# Mutating a minibinder against EthD

Target, the bacterial protein EthD (possibly a single domain of it): MPKVVITAQIEDPDKWEKGFRTHGPLFRSQTVTKPISFATIAGNQVAVCAEPDDLDAFMKGMDSPATAEAMAFDGVKRETVKIFVLDKEFKV

Starting design, a 92-residue minibinder: MVDRIVEEARKIAEKLGDEDTIEFIDENRDEARKLVRRALRRLRREGYPKGEGFFKFMRAILDELNVDLETYAIYGNLLYYVFEYLDKLRAQ

Predicted complex (target, then binder):
């Protein structure tokens, strides 16, 4: 299954990470059972990389009210969310 | 009642493959009970959260406990399952 990269602007990196780490059950319900990698960078921006077991279920879950509530509480600026499905490969 | 809630939360964690939460419950049953009692006490005082208030309500419980980030995350995961079960009870 392809990896999915999600980027967004956030209000506060520490607040975001604290809330994000409590969303394991939500992500599991959206078929993410593998570890999620993430980083925050200057300018209060975050990148998350997930590898869902079922991409369609994951993408549907990203539109769910539960995900919207989690993002709002973590201080994610919803209008800045970008989702990249890494469906192309360059063999090196 | 508390024990039933812990067991039903554990069943939800099993369904989702959340082995860390299962292990926490199995090895720290008294601590899990205390967390559930705290959640029930707060529900009795404030009522069940509506809509987007769920994560705010959960965070309020966790912030009172003044625990490290790792514990914060595991408690948050357990509370998610607890509230999922309690929400099902309210819906019947």
């Amino acid at each position: 299954m392809p990896k999915v990269v999600i980027t967004a602007q956030i209000e506060d990196p520490d607040k975001w990470e604290k809330g994000f780490r409590t969303h394991g059950p939500l992500f599991r319900s959206q078929t993410v059972t593998k570890p999620i990698s993430f980083a925050t960078i200057a300018g209060n921006q975050v990148a998350v990389c997930a590898e869902p077991d079922d991409l369609d279920a994951f993408m549907k879950g990203m539109d769910s009210p539960a995900t919207a509530e989690a993002m709002a509480f973590d201080g994610v600026k919803r209008e800045t969310v970008k989702i990249f499905v890494l469906d192309k490969e360059f063999k090196v | 009642m508390v024990d039933r809630i812990v067991e039903e939360a554990r069943k939800i964690a099993e369904k989702l493959g959340d082995e860390d939460t299962i292990e926490f419950i199995d090895e720290n049953r008294d601590e899990a009970r205390k967390l559930v009692r705290r959640a029930l006490r707060r529900l009795r005082r404030e009522g069940y959260p509506k809509g987007e208030g769920f994560f705010k309500f959960m965070r309020a419980i966790l912030d009172e406990l003044n625990v490290d980030l790792e514990t914060y995350a595991i408690y948050g995961n357990l509370l998610y399952y607890v509230f999922e079960y309690l929400d099902k009870l309210r819906a019947q």

The site is a helical surface of EthD. Binder helix 5 lies along target K18, R21, T22, P25 and L26, while helix 4 meets target H23, E69, A70 and F73. The end of binder helix 1 and the loop after it reach target R28.

All structures and binding effects described here are computed, not measured. Each round mutates the baseline, meaning the best design so far, and is compared with it.

## Round 1: D18Q and G51K

The D18Q and G51K changes seem to hurt predicted binding badly. In the baseline, binder loop residue D18 rests against target R28, and G51, in another loop, only grazes target E69. The variant cannot be placed reliably on the target. Removing a negative charge beside an arginine may be costly, as may replacing a flexible loop glycine. Neither mutation is kept.

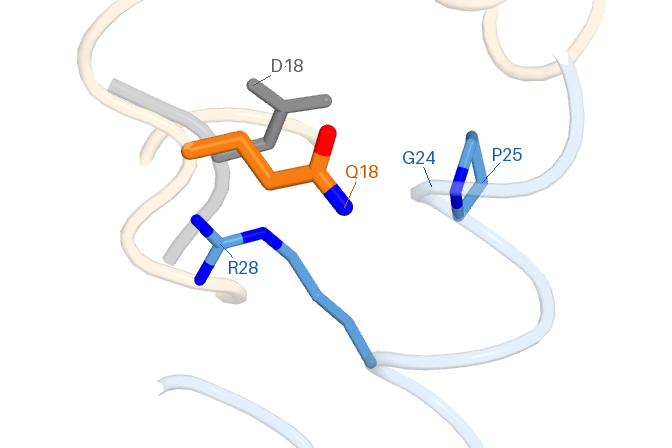
D18Q near target G24, P25 and R28, with the old side chain in gray, the new one in orange and target residues in blue. Throughout, dashed lines are the polar contacts of just the one model drawn; the description keeps to bonds found in a majority of the models.

## Round 2: G17Y and G76Y

With G17Y and G76Y, interaction with the target is predicted to be strongly disfavoured. Binder G17 hydrogen-bonds to target R28 through its backbone, and G76 on helix 5 sits just within reach of target T22. No dependable complex emerges with the tyrosines, perhaps because a large ring does not fit where there was no side chain. Both glycines stay.

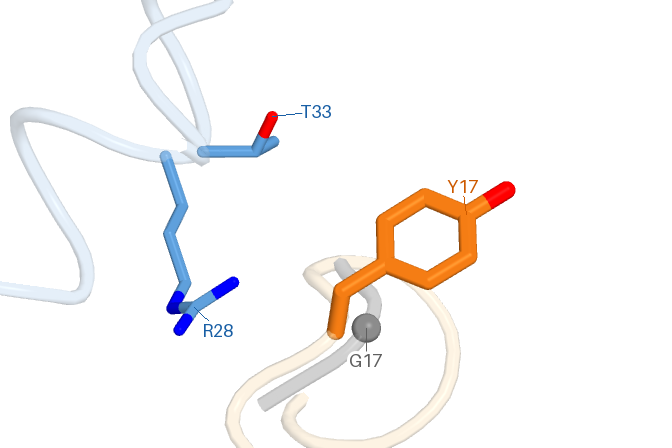
G17Y beside target R28 and T33, with the variant laid onto the earlier design's pose.

## Round 3: D18L and E52K

Relative to the baseline, D18L with E52K makes the modelled interaction far weaker. Binder D18 and E52 originally touch target R28 and E69, respectively, but the variant's placement is too uncertain to show new contacts. A lysine near that glutamate looks attractive on charge alone, yet the pair shows no benefit. The starting design remains the baseline.

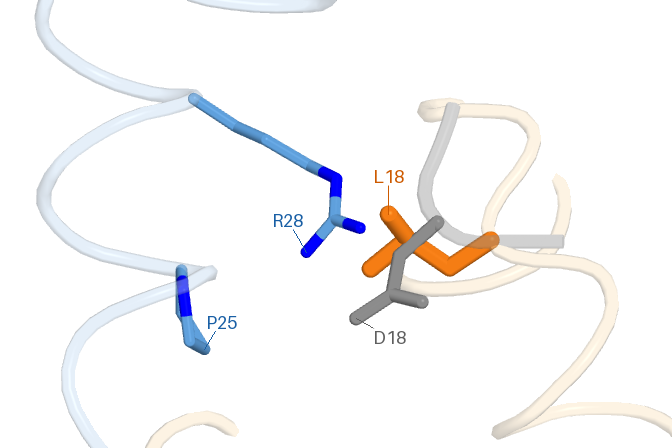
D18L with target P25 and R28.

## Round 4: M58K and L69D

The M58K and L69D variant is expected to bind much more tightly than the baseline. On binder helix 4, M58 hardly reaches target T22. K58 hydrogen-bonds to both the side chain and the backbone of that threonine and lies against target F73. Lysine plausibly suits this spot because its amine can donate hydrogen bonds while its carbon chain covers an aromatic ring.

On helix 5, binder L69 contacts target K18 and R21, whereas D69 only brushes K18. Elsewhere, binder E52 gains contact with target P65, binder N77 with target T22, and binder R59 bonds to the backbone of target F73. Binder D63 loses its salt bridge to target K18. The contacts point toward K58, though the two mutations are not tested apart. Both enter the baseline.

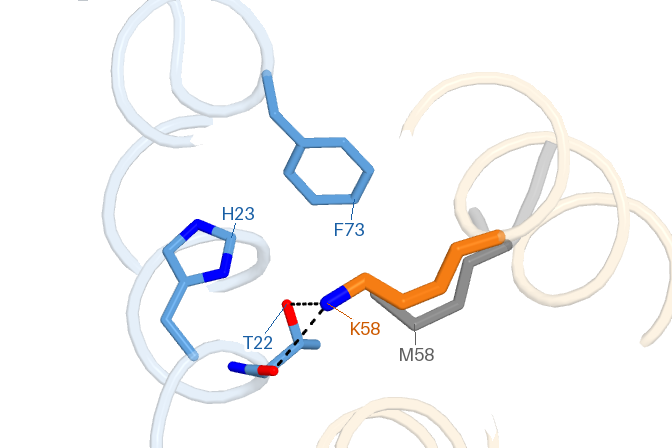
M58K with target T22, H23 and F73.

## Round 5: Y72Q and N77T

From what the model says, Y72Q with N77T likely diminishes binding sharply. On binder helix 5, Y72 covers target K18 and T22, while N77 touches target T22 and P25 and hydrogen-bonds to the backbone of G24. The variant finds no trustworthy pose. Glutamine lacks the broad ring, and threonine may be too short to make the hydrogen bond. Both are discarded.

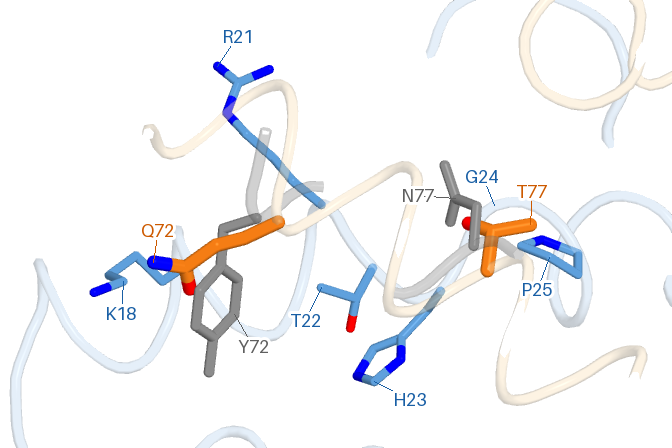
N77T and Y72Q with target K18 and R21 through P25, the variant overlaid on the earlier design's pose.

## Round 6: F55A and Y80K

The F55A and Y80K changes appear to do considerable harm in the prediction. Binder F55 nestles among target H23, E69, A70 and F73, while A55 meets target E69, A72 and F73 in a shifted pose. Binder Y80 covers target P25 and L26, but K80 only skims L26.

Binder residues 16 to 18 also let go of target R28. New contacts, including a salt bridge from binder K58 to target E69, do not compensate. One or both rings probably help to seat the binder, and the baseline keeps them.

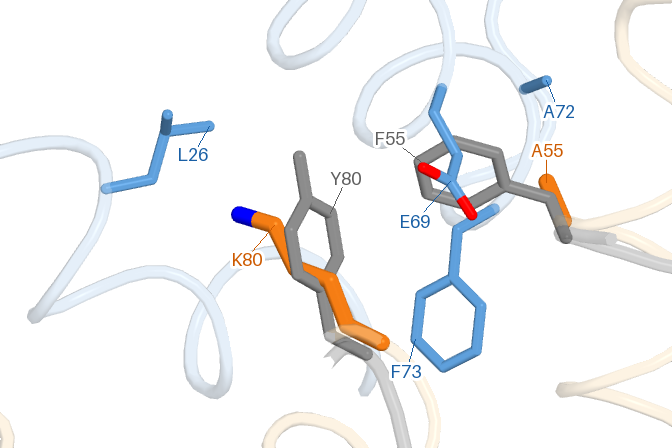
F55A and Y80K with target L26, E69, A72 and F73, the old binder laid onto the new pose.

## Round 7: L16W and N77Y

Under L16W and N77Y, the computed interaction is heavily disfavoured. Binder W16 keeps leucine's contact with target R28 and adds a backbone hydrogen bond to it, but binder G17 and D18 lose their hold on that arginine. Binder Y77 lies over target T22, G24 and P25 without asparagine's bond to the G24 backbone. These losses may outweigh the gains, which include a bond from binder K58 to target H23. The baseline stands.

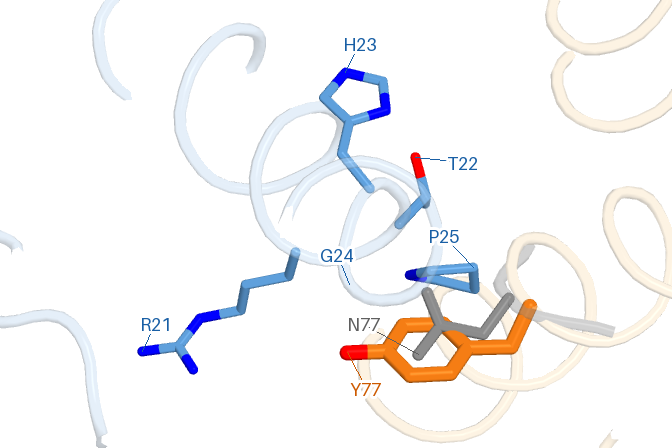
N77Y with target R21 through P25.

## Round 8: D69E and Y72I

Compared with the baseline, D69E with Y72I makes the predicted interaction much weaker. Before mutation, binder D69 is at the edge of target K18, and binder Y72 lies against target K18 and T22. Afterwards, the arrangement of the complex is uncertain. Loss of the tyrosine is shared with round 5 and is a plausible cause, although it has a partner mutation each time. Neither change is retained.

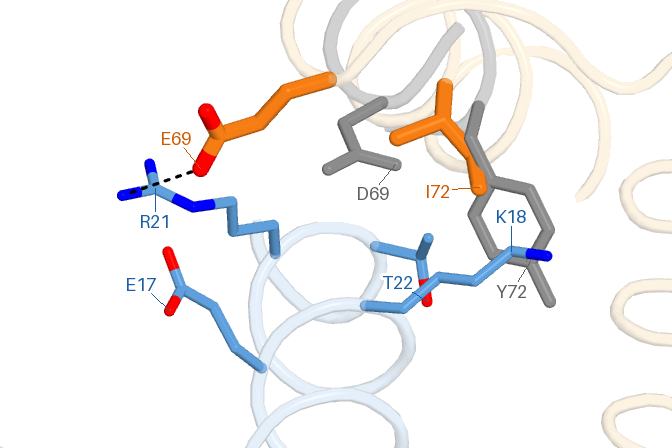
Y72I and D69E with target E17, K18, R21 and T22.

## Round 9: Y80M and A91S

The Y80M and A91S variant should, by prediction, bind far more tightly than the baseline. Binder Y80 touches target P25 and L26, while M80 touches only P25. Binder position 91 has no lasting target contact as either residue.

The gains lie elsewhere: binder F55 reaches target A66, binder K58 hydrogen-bonds to target H23, and binder N77 bonds to the backbone of target R21. A slimmer, flexible methionine may let both helices settle better, though a contribution from S91 cannot be excluded. Both mutations join M58K and L69D in the baseline.

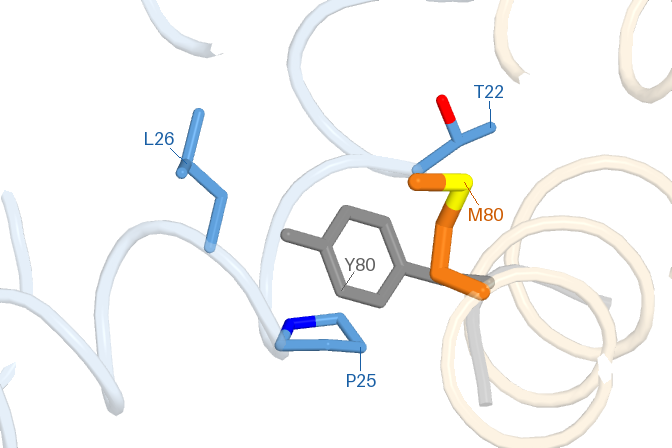
Y80M with target T22, P25 and L26.

## Round 10: D18Y and R59I

According to the model, D18Y with R59I likely reduces binding by a wide margin. Binder D18 adjoins target R28. Binder R59 leans on target F73 and bonds to its backbone, although it also sits near the like charge of target K15. Isoleucine would remove that repulsion, but also the side chain's ability to hydrogen-bond. With no reliable pose for the variant, the cause stays open, and both mutations are dropped.

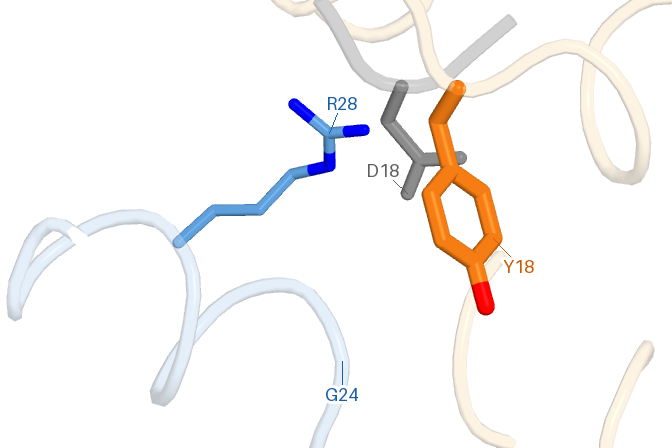
D18Y with target G24 and R28.

## Round 11: L16F and A73L

The L16F and A73L changes seem to damage modelled binding severely. In this baseline, binder L16 both touches target R28 and bonds to it through the backbone, while binder A73 sits against target R21. The variant does not dock convincingly. Both replacements are larger, so crowding is one possible explanation. The baseline is unchanged.

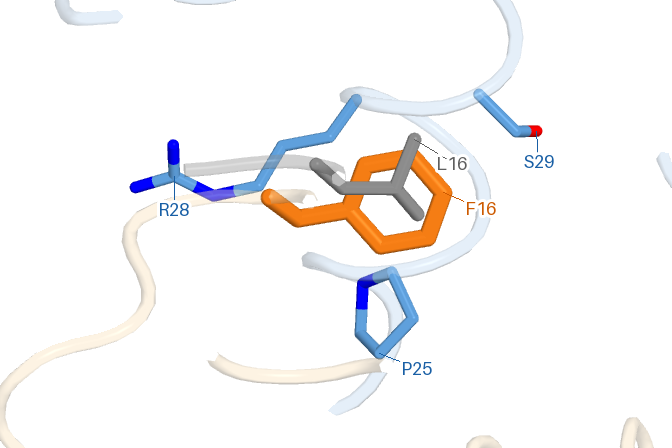
L16F with target P25, R28 and S29.

## Round 12: L16Y and F55R

With L16Y and F55R, interaction with EthD is expected to be greatly disfavoured. Binder Y16 still touches target R28, but the backbone bonds from binder positions 16 and 17 disappear. Binder R55 gains a salt bridge and a backbone hydrogen bond to target E69 and reaches target L26, while giving up phenylalanine's contacts with target H23, A66 and F73. Charge pairing may be a poor substitute for the ring's packing. Neither mutation carries forward.

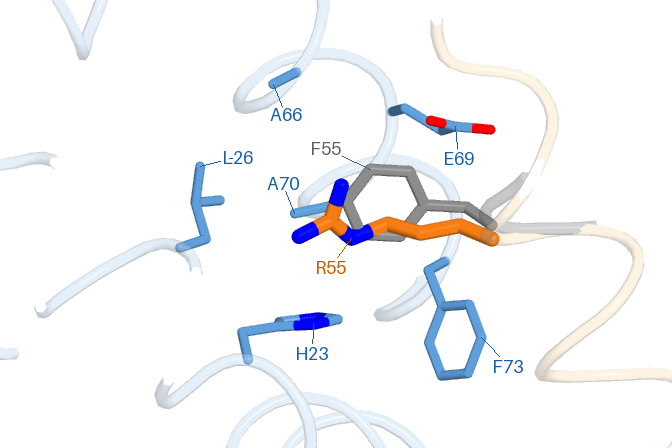
F55R among target H23, L26, A66, E69, A70 and F73.

## Round 13: L16Q and K58L

Against the baseline, L16Q with K58L makes the computed interaction far weaker. Binder Q16 stays against target R28 but loses the backbone bond. Binder L58 makes no steady contact, where lysine bonds to target T22 and H23 and touches F73. The salt bridge that binder D69 makes with target K18 in this baseline also goes. Together with round 4, this suggests that position 58 needs a polar tip, which leucine and methionine both lack. L16 and K58 stay.

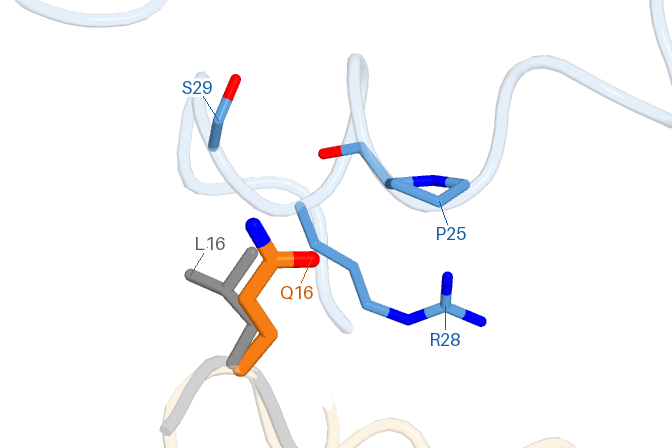
L16Q with target P25, R28 and S29.

## Round 14: R59M and M80Y

The model indicates that R59M with M80Y likely weakens binding a great deal. Binder M59 keeps arginine's contact with target F73 but not its bond to the backbone, and the restored Y80 touches target L26 as well as P25. Binder E52 parts from target P65 and E69, and binder K58 from target F73. This fits the apparent preference for methionine in round 9, though losing R59 could matter as much. The baseline holds.

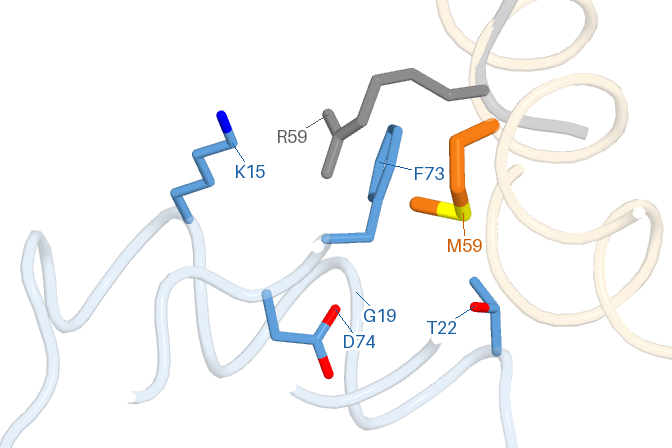
R59M with target K15, G19, T22, F73 and D74.

## Round 15: D18E and F55M

The D18E and F55M variant is predicted to bind much less tightly than the baseline. Binder E18 preserves the charge and the contact with target R28, and binder M55 keeps all of phenylalanine's partners except target A66. So small a change in contacts does not explain so large a drop. Both mutations are set aside.

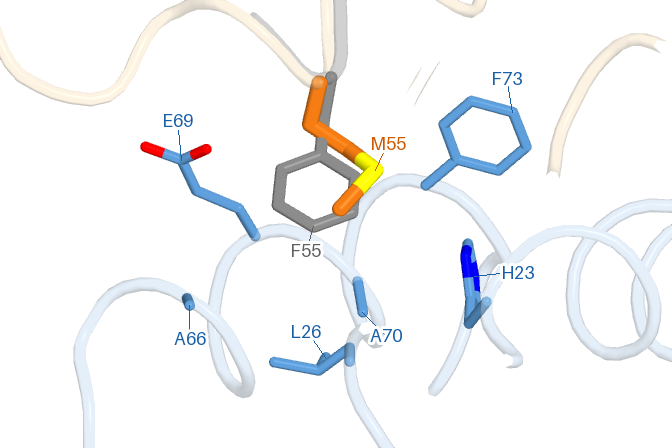
F55M among target H23, L26, A66, E69, A70 and F73.

## Round 16: L16A and F55Y

The L16A and F55Y changes seem to leave predicted binding about the same. Binder A16 loses leucine's packing against target R28 but keeps the backbone bond. Binder Y55 retains target H23, E69, A70 and F73, losing A66, and binder M80 picks up target H23 and L26. An aromatic ring at 55 and intact backbone bonds to R28 may be enough, although the mutations could also offset each other. With no clear gain, neither is adopted.

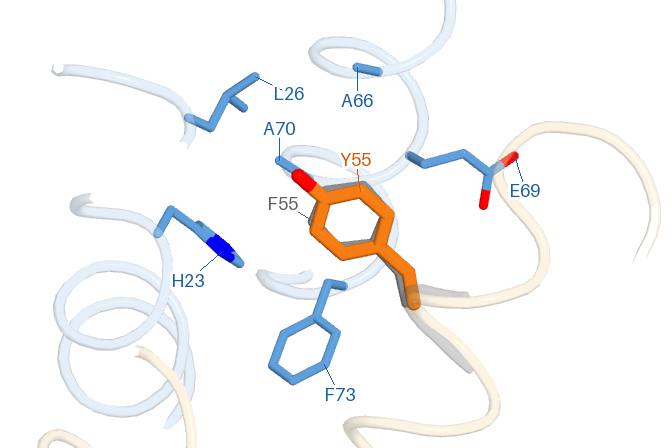
F55Y among target H23, L26, A66, E69, A70 and F73.

## Round 17: F55L and D69Y

Under F55L and D69Y, the modelled interaction is strongly disfavoured. The pair removes the binder ring that contacts target H23 and F73, along with the carboxylate that pairs with target K18. Either loss could be responsible, and the variant has no credible pose from which to read new contacts. The baseline is retained.

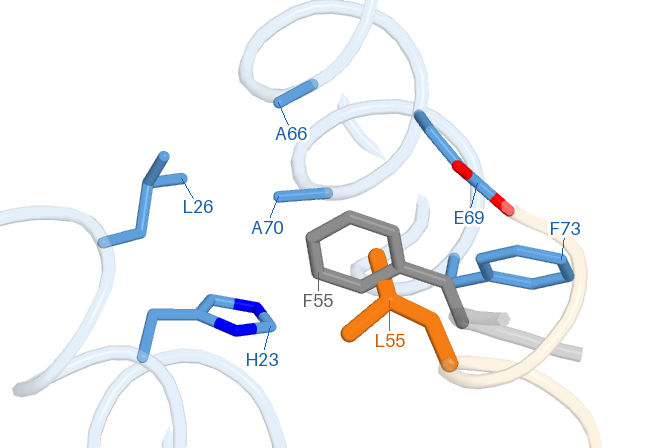
F55L among target H23, L26, A66, E69, A70 and F73.

## The best design and what EthD wants

The best design comes from round 9 and carries M58K, L69D, Y80M and A91S. It is predicted to bind far better than the start, and its interface is modelled with confidence.

Final sequence: MVDRIVEEARKIAEKLGDEDTIEFIDENRDEARKLVRRALRRLRREGYPKGEGFFKFKRAILDELNVDDETYAIYGNLLMYVFEYLDKLRSQ

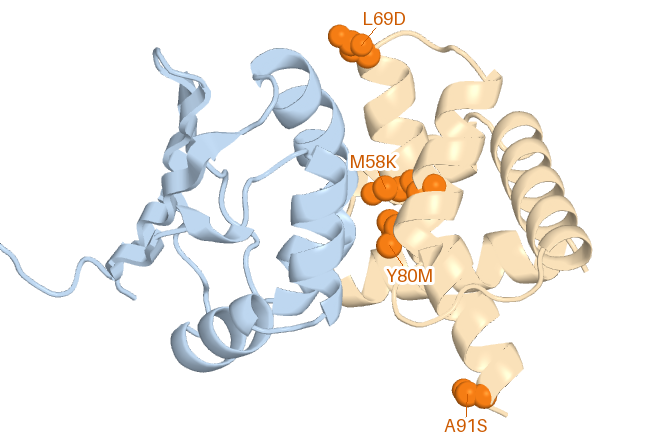
The whole final complex, with the target in pale blue, the binder in pale orange and side chains that differ from the start as orange spheres.

Because every mutation is tested in a pair, preferences at single positions are inferences. On binder helix 4, the predictions favour an aromatic ring at 55, phenylalanine or possibly tyrosine, against target H23, E69, A70 and F73. Beside it they favour long hydrogen-bond donors: lysine at 58 for target T22 and H23, and arginine at 59 for the backbone of target F73.

On binder helix 5, they favour aspartate at 69 near target K18, tyrosine at 72 over target K18 and T22, and small residues at 73 and 76. Asparagine at 77 bonds to the target backbone at R21 and G24, and a flexible, nonpolar methionine at 80 suits target P25. At target R28, the favoured arrangement is backbone hydrogen bonding from binder positions 16 and 17, with leucine or perhaps alanine at 16, glycine at 17 and aspartate alongside at 18.

The predictions argue against non-aromatic residues at binder position 55, aromatics or glutamine at 16, replacing D18, adding bulk at the interface glycines, and removing the hydrogen-bonding groups of K58, R59 or N77.